# Reshaping a minibinder against dTTP/UTP pyrophosphatase

The target was a dTTP/UTP pyrophosphatase from Bacillota, possibly a single domain of the enzyme. The site spanned helices and loops, with hydrophobic side chains and exposed backbone set among charged residues.

Target sequence: MLGDRVYCYRSKCFDLHKQKTVEKGYYMRKIILASASPRRRELLAAAGVIFQVCAADGEEKITSDKPEEIVRELSEQKATAVALNFDMEEGTVVIGADTIVSYNNEILGKPVDESDAFKTLKMLQGNIHQVYTGVTVLIKKNGKWENISFSESTDVSFYPVSDEEIRTYIASGEPMDKAGSYGIQGGFGIYVKEIRGEYTNVVGLPVGRLFYEMKKHGIELRG

Starting minibinder, 86 residues: MRYSLSEIKERLEKTAEEIAEKRGGELDPEQIEDIMAMAADDVAEAQGNELDIEDVKEAVRKLLEEFGWEDPEEIAEEFLKFFLAQ

In silico complex, binder last:
Amino acid sequence: MLGDRVYCYRSKCFDLHKQKTVEKGYYMRKIILASASPRRRELLAAAGVIFQVCAADGEEKITSDKPEEIVRELSEQKATAVALNFDMEEGTVVIGADTIVSYNNEILGKPVDESDAFKTLKMLQGNIHQVYTGVTVLIKKNGKWENISFSESTDVSFYPVSDEEIRTYIASGEPMDKAGSYGIQGGFGIYVKEIRGEYTNVVGLPVGRLFYEMKKHGIELRG
Amino acid sequence: MRYSLSEIKERLEKTAEEIAEKRGGELDPEQIEDIMAMAADDVAEAQGNELDIEDVKEAVRKLLEEFGWEDPEEIAEEFLKFFLAQ
């Protein structure tokens, strides 16, 4: 229907930072996180970045079966959707991200219900799996968007976890908005045996790798 | 008590205005409303369209603390108070 497709529902960028703490003349560039994820907001804020949060609706289009390619592709779609839906000033940075959990060549999404969460956690307990986060940074330079995109992989090992412990965790409701049915920052974090790679990548945004890549391009996200 | 996302969002403008008014207009009610709307969206992602209002209050508290606002516990309690009064 033409009306449905033409109707431009207001996509809103949220400026959540308390405005009184910094003189506005000290901001060097506008930073936008193109993600609705609470965990990514937390990570970026903790890194000292002042940013706005924008997320745009859109269907995800996946053209690969390789986890690292999927997350990079989806991160680009998220960043691009925001960058194209708003008139952005020169120097604006838009950060998109996507996270998946992979085990035995199976990509594990968010659970559709508690039974699905149980199956996933039963599969992961006592085993090693990979968390991939793709990041795309779009930077407006000379009226055009420059694209810096990468993926980061982290190995996560769990101690054995009993059925009762899994069911208790699921009852908390914590799994339901997380790929792989767990959050490493939450109640399932006590079962993590080892992490090889960036912890923040498992949380949802590899901030160390992000700042490293930005440094290589001469971009300071905190100022 | 549980509410739909739309029921919660319908009350946020007035709730935000009450919170801002209590502080003599020193806080931007539109920004407070934005925080509350995002908190509700966060909870809805996990709970669907039947949101526990106490969880929304906690999400409001966490966002306020996360983004450097003063008195996150107090503002979150005021959210619940003014929300429920409607």
């Amino acid at each position: 229907m033409l009306g449905d497709r033409v109707y431009c529902y207001r996509s809103k960028c949220f400026d959540l930072h308390k405005q009184k703490t910094v003189e506005k003349g000290y901001y060097m560039r506008k930073i936008i996180l193109a993600s609705a994820s609470p965990r990514r907001r937390e990570l970026l804020a903790a890194a000292g970045v002042i940013f706005q949060v924008c997320a745009a609706d859109g269907e995800e289009k996946i053209t690969s079966d390789k986890p690292e390619e999927i997350v990079r592709e989806l991160s680009e779609q998220k960043a691009t959707a925001v960058a194209l839906n708003f008139d952005m000033e020169e120097g604006t940075v838009v950060i998109g991200a996507d996270t998946i959990v992979s085990y035995n060549n199976e990509i594990l999404g968010k659970p559709v219900d508690e039974s699905d969460a149980f199956k996933t956690l039963k599969m992961l307990q006592g085993n090693i799996h990979q968390v991939y986060t793709g990041v795309t940074v779009l930077i407006k330079k000379n009226g055009k968007w420059e694209n810096i995109s990468f993926s980061e992989s982290t190995d996560v090992s769990f101690y054995p976890v009993s059925d009762e412990e899994i069911r208790t965790y699921i009852a908390s409701g914590e799994p339901m908005d997380k790929a792989g049915s767990y959050g490493i920052q939450g109640g399932f974090g006590i079962y993590v045996k080892e992490i090889r790679g960036e912890y923040t990548n498992v949380v949802g945004l590899p901030v160390g790798r992000l700042f490293y890549e930005m440094k290589k391009h001469g971009i300071e996200l905190r100022g | 008590m549980r509410y739909s996302l739309s029921e919660i969002k319908e009350r946020l403008e007035k709730t935000a205005e009450e919170i801002a008014e209590k502080r003599g207009g020193e806080l931007d009610p539109e920004q407070i409303e934005d925080i509350m709307a995002m908190a509700a969206d966060d909870v809805a992602e996990a709970q669907g369209n039947e949101l526990d209002i106490e969880d929304v209050k906690e999400a409001v508290r966490k966002l306020l603390e996360e983004f450097g606002w003063e008195d996150p516990e107090e503002i979150a309690e005021e959210f619940l108070k003014f929300f429920l009064a409607q």

The binder began with its second and third helices and the following loop against the target. Its Met38 and Phe67 covered a patch that included target Phe14, Leu16 and Phe51, while its acidic residues paired with target Lys12, Lys18, Arg41 and Lys110.

All structures and binding changes here came from computation, not experiment. Each design was built from, and compared with, the best one so far, called the reference.

## The second helix and nearby loops

The first design combined Asp42Leu and Glu45Asp in the second helix and was expected to be a far weaker binder. Asp42 had formed a salt bridge with target Arg41 and rested on Pro38, while Glu45 had paired with target Lys110 beside the like-charged Asp177. The variant could not be placed reliably on the target. Leucine removed a charge and aspartate shortened a side chain, so either swap could have broken an ion pair.

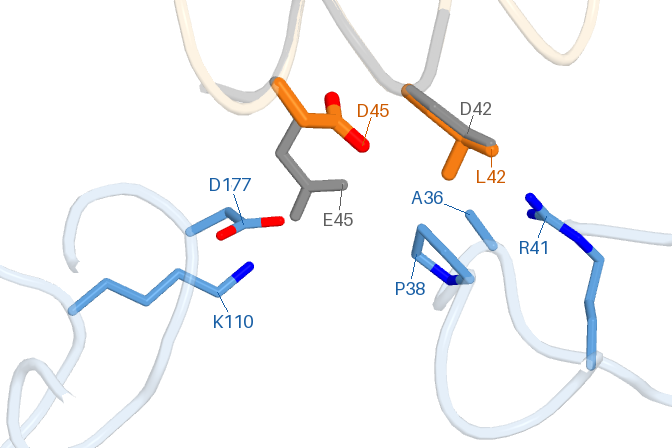
Asp42Leu and Glu45Asp laid onto the reference pose, with old side chains gray, new ones orange, and target Ala36, Pro38, Arg41, Lys110 and Asp177 blue. Throughout, dashed lines are the polar contacts of just the one model drawn; some don't hold up in repeat predictions, and the text doesn't count them.

Glu26Arg left predicted binding about the same. Neither side chain at this loop position made lasting contact with the target, which probably explained why reversing the charge mattered so little. The swap was not kept.

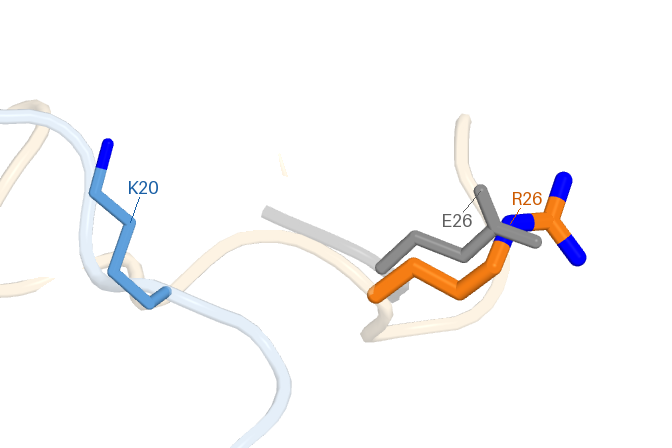
Glu26Arg, shown with target Lys20.

Pairing Glu30Met with Glu70Asp also made no appreciable difference to predicted binding. In the second helix, Glu30 had only grazed target Lys12, and methionine found no regular partner. In the loop after the third helix, Asp70 preserved the salt bridge that glutamate had made with target Lys18. Neither swap was carried forward.

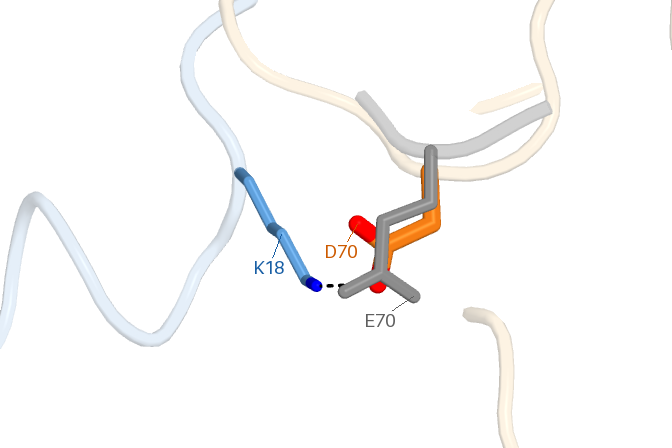
Glu70Asp beside target Lys18.

## The third helix and its neighbor

Phe67Met, in the third helix, was predicted to diminish binding sharply. Phenylalanine had nestled against target Leu16, His17, Ala45 and Phe51, with a backbone-to-backbone hydrogen bond to Lys18. Methionine gave no dependable model of the complex. Although also hydrophobic, its flexible chain probably could not replace a broad, rigid ring. Phe67 stayed.

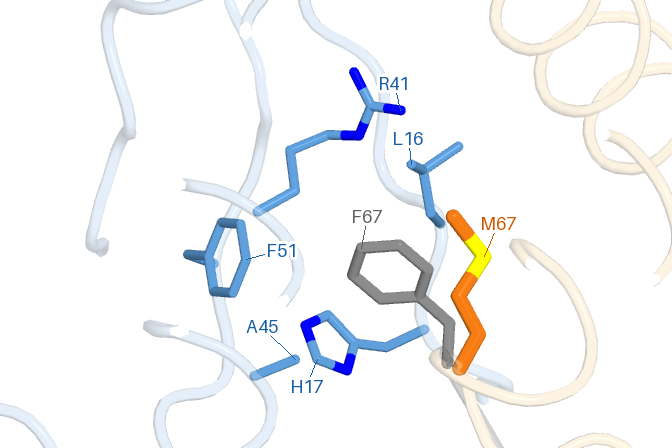
Phe67Met laid onto the reference pose, among target Leu16, His17, Arg41, Ala45 and Phe51.

With Glu30Asp, the design was expected to bind about as well as the reference. The shorter acid lost a glancing contact with target Lys12, which had apparently contributed little, and the swap was dropped.

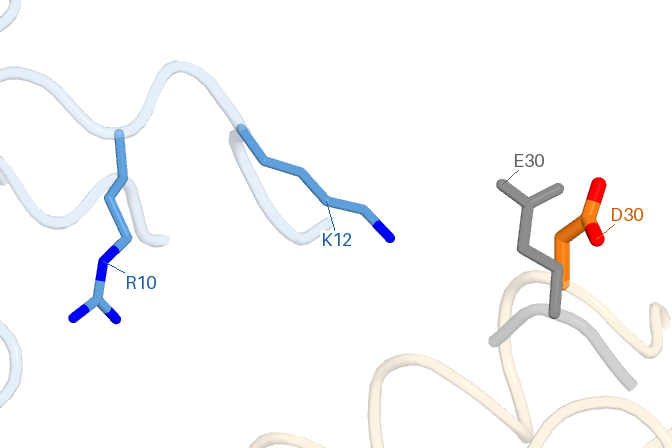
Glu30Asp, shown with target Arg10 and Lys12.

Glu66Met, in the third helix, was predicted to boost binding. Glutamate had hydrogen-bonded to the backbone of target Glu42, but had also brought two negative charges together. Methionine instead lay against target Arg41, Glu42 and Ala45. Relief of that repulsion, along with nonpolar packing, probably outweighed the lost hydrogen bond. This design became the reference.

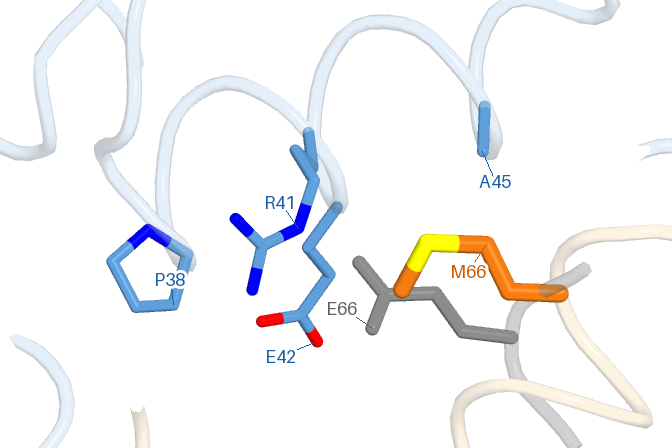
Glu66Met beside target Pro38, Arg41, Glu42 and Ala45.

Asp34Phe and Phe67Tyr together were expected to make a much weaker binder. In the second helix, Asp34 had paired with target Lys12 and leaned on Phe14, while Phe67 had sat against target Leu16, His17 and Phe51. No trustworthy bound arrangement emerged. Replacing the acid with a bulky ring, pushing a hydroxyl into a largely nonpolar patch, or both could have been responsible. Both swaps were discarded.

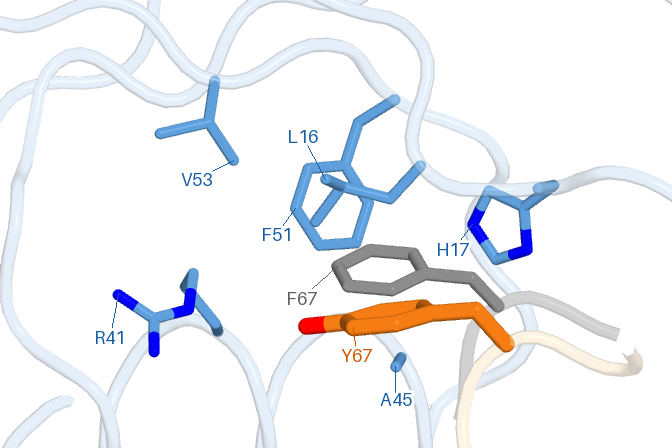
Phe67Tyr laid onto the reference pose, with target Leu16, His17, Arg41, Ala45, Phe51 and Val53.

## The loop after the third helix and the interface rim

Asp71Glu had essentially no effect on predicted binding. Neither acid at this loop position engaged the target consistently, so the extra methylene seemed to offer nothing, and Asp71 remained.

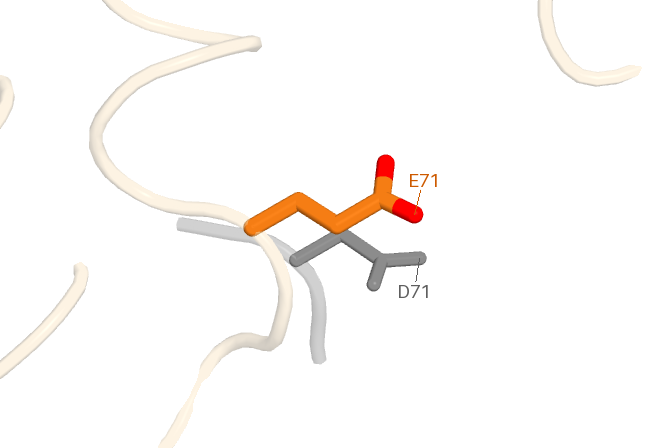
Asp71Glu, with no target residue near enough to be drawn.

In the same loop, Trp69Asn was predicted to diminish binding. Tryptophan had hydrogen-bonded to the backbone of target Leu16 and lain along Lys18, whereas asparagine held no persistent contact. The binder also shifted, and its Gln31 lost a hydrogen bond to the backbone of target Asp15. This suggested that the large indole helped seat the whole binder, and the reference kept it.

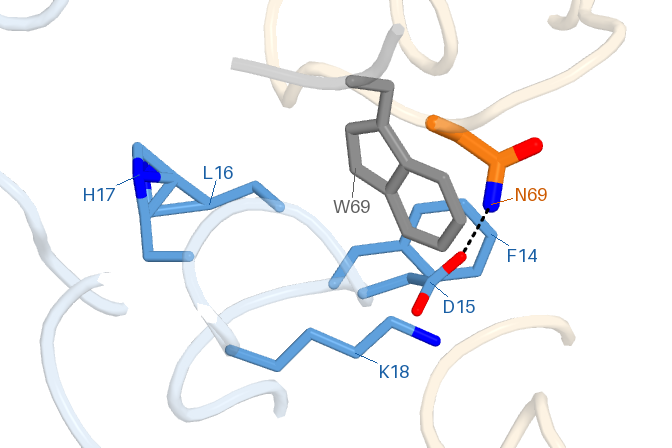
Trp69Asn beside the target stretch from Phe14 to Lys18.

The design carrying Trp69Asp was expected to be a far weaker binder. It lacked the indole that had met target Leu16 and Lys18, and its position on the target was uncertain. A nearby lysine might seem to invite an acid, but both small polar replacements fared poorly, suggesting that tryptophan's combination of surface area and hydrogen bonding mattered more. This swap was also set aside.

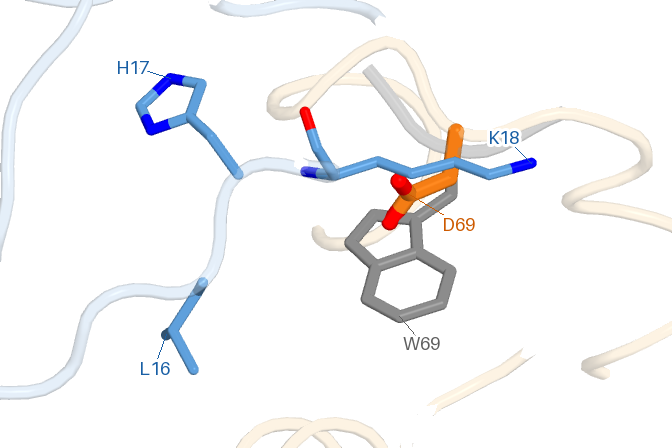
Trp69Asp laid onto the reference pose, with target Leu16, His17 and Lys18.

Back in the second helix, Glu30Gln left predicted binding roughly unchanged. In this reference, Glu30 formed a salt bridge with target Lys12, which neutral glutamine merely brushed. Because the bridge had been absent from the starting model and cost little to lose, it was probably dispensable. Glu30 stayed.

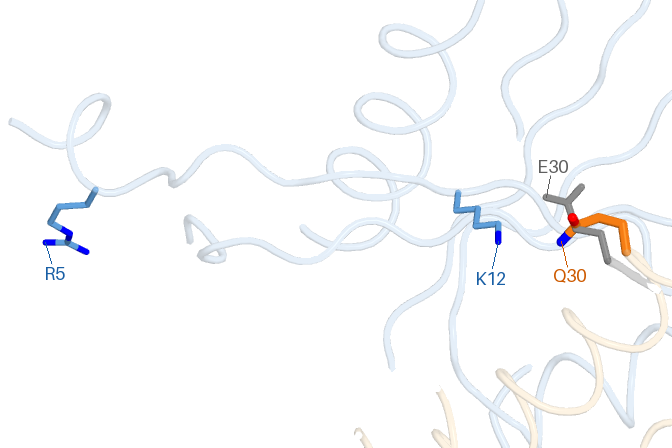
Glu30Gln, shown with target Arg5 and Lys12.

## The helical faces and their charged surroundings

Met38Ile and Leu63Asn, in the second and third helices, were together predicted to boost binding. Met38 had touched target Phe14, Leu16, Arg41 and Val53, and the shorter, branched isoleucine retained only Phe14 and Leu16. Leu63 had scarcely reached target Arg41, but asparagine hydrogen-bonded to it. Elsewhere, binder Phe67 gained contact with that arginine, while binder Met66 lost contact with target Ala45. An amide oxygen is a natural partner for arginine, although this design alone could not separate the two swaps. Both entered the reference.

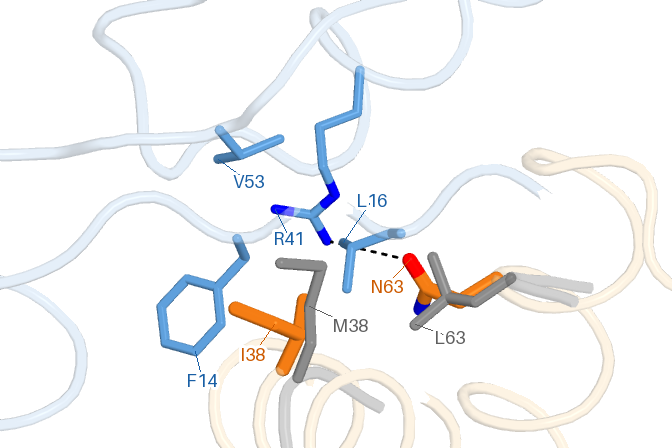
Met38Ile and Leu63Asn, with target Phe14, Leu16, Arg41 and Val53.

Glu45Tyr, in the second helix, was expected to give a weaker binder. Glutamate had formed a salt bridge with target Lys110 and rested against Asp177. Tyrosine kept the contact with Asp177 and added one with target Val6, but offered Lys110 only a hydrogen bond. The extra packing apparently did not repay the lost charge pairing, and Glu45 was retained.

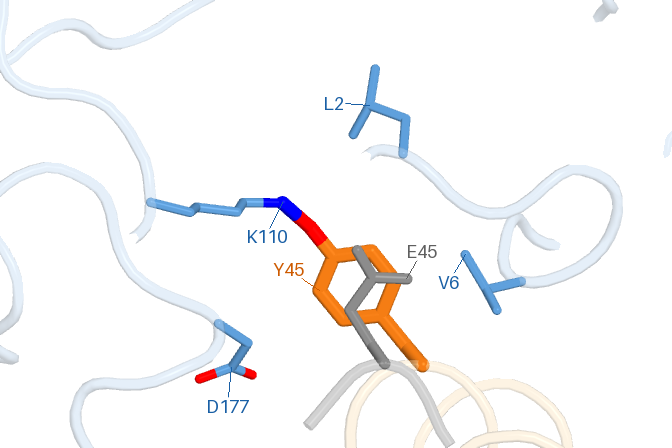
Glu45Tyr among target Leu2, Val6, Lys110 and Asp177.

Tried alone, Glu70Asp produced no clear change in predicted binding. Glu70 had no stable partner in this reference, while aspartate formed a salt bridge with target Lys18. The new contact did not explain the flat result, though ion pairs on loops often contribute little. The swap was not adopted.

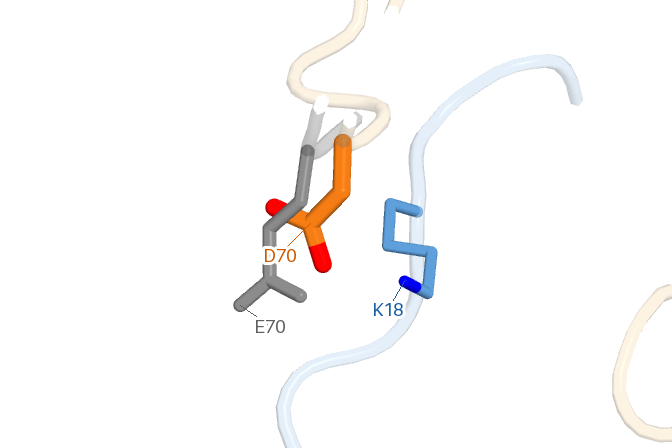
Glu70Asp, shown with target Lys18.

In the first helix, Lys9Val was predicted to boost binding. Lysine had made no sustained contact, and valine only skimmed target Val6 and Arg10. The larger changes lay in the binder's second helix, where Glu33 and Asp34 gained salt bridges with target Arg10, and Ala37 settled against target Val6. Removing a long, positive side chain may have let the target's arginine approach those acids, making the benefit mostly indirect. This design became the reference.

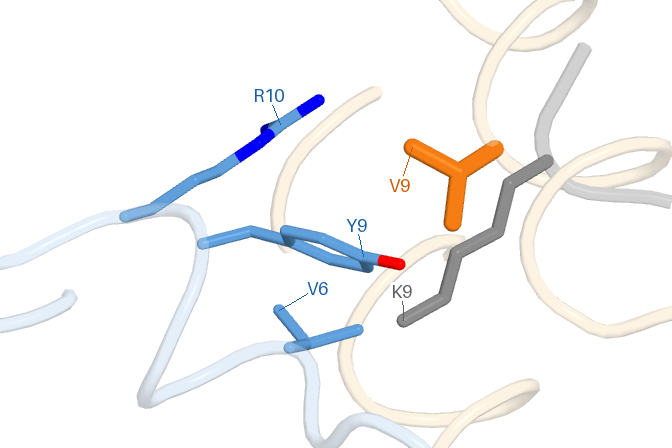
Lys9Val beside target Val6, Tyr9 and Arg10.

Asn63Leu, which restored the original third-helix residue, was predicted to diminish binding. The hydrogen bond to target Arg41 gave way to a faint touch, and binder Met66 lost its packing against the same arginine. Because Ile38 remained, this comparison isolated a benefit from Asn63, plausibly through holding the arginine in place. Whether Ile38 itself helped was left open. Asn63 stayed.

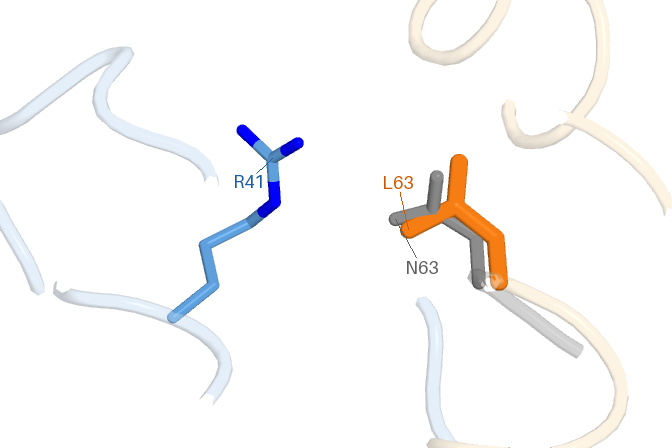
Asn63Leu beside target Arg41.

## The interface as a whole

The best design carried Lys9Val, Met38Ile, Leu63Asn and Glu66Met. It was expected to be a far stronger binder than the starting design, and its interface was modelled with confidence.

Final sequence: MRYSLSEIVERLEKTAEEIAEKRGGELDPEQIEDIMAIAADDVAEAQGNELDIEDVKEAVRKNLEMFGWEDPEEIAEEFLKFFLAQ

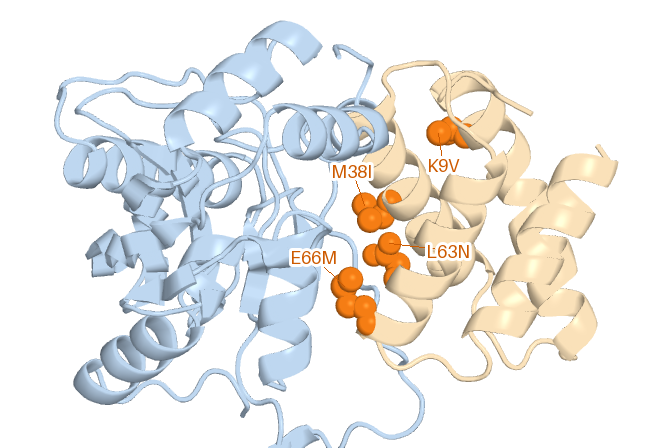
The final complex, with the target pale blue, the binder pale orange and the side chains that differ from the start as orange spheres.

The predictions favored two aromatic anchors on the binder: Phe67 against target Leu16, His17, Arg41 and Phe51, and Trp69 along target Leu16 and Lys18. Beside target Arg41 and Glu42, they favored a hydrogen-bonding amide at binder position 63 and an uncharged, hydrophobic side chain at 66. They also preferred an acid at position 45, facing target Lys110, and a small nonpolar residue over lysine at position 9, near target Arg10. The binder's acids at 34 and 42 and its hydrophobic residue at 38 suited their surroundings, but were changed only in paired swaps.

The changes to avoid were methionine at binder position 67, small polar residues at 69, leucine at 63 and tyrosine at 45, along with the pairs Asp42Leu with Glu45Asp and Asp34Phe with Phe67Tyr. The swaps tried at peripheral positions 26, 30, 70 and 71 made little difference to predicted binding.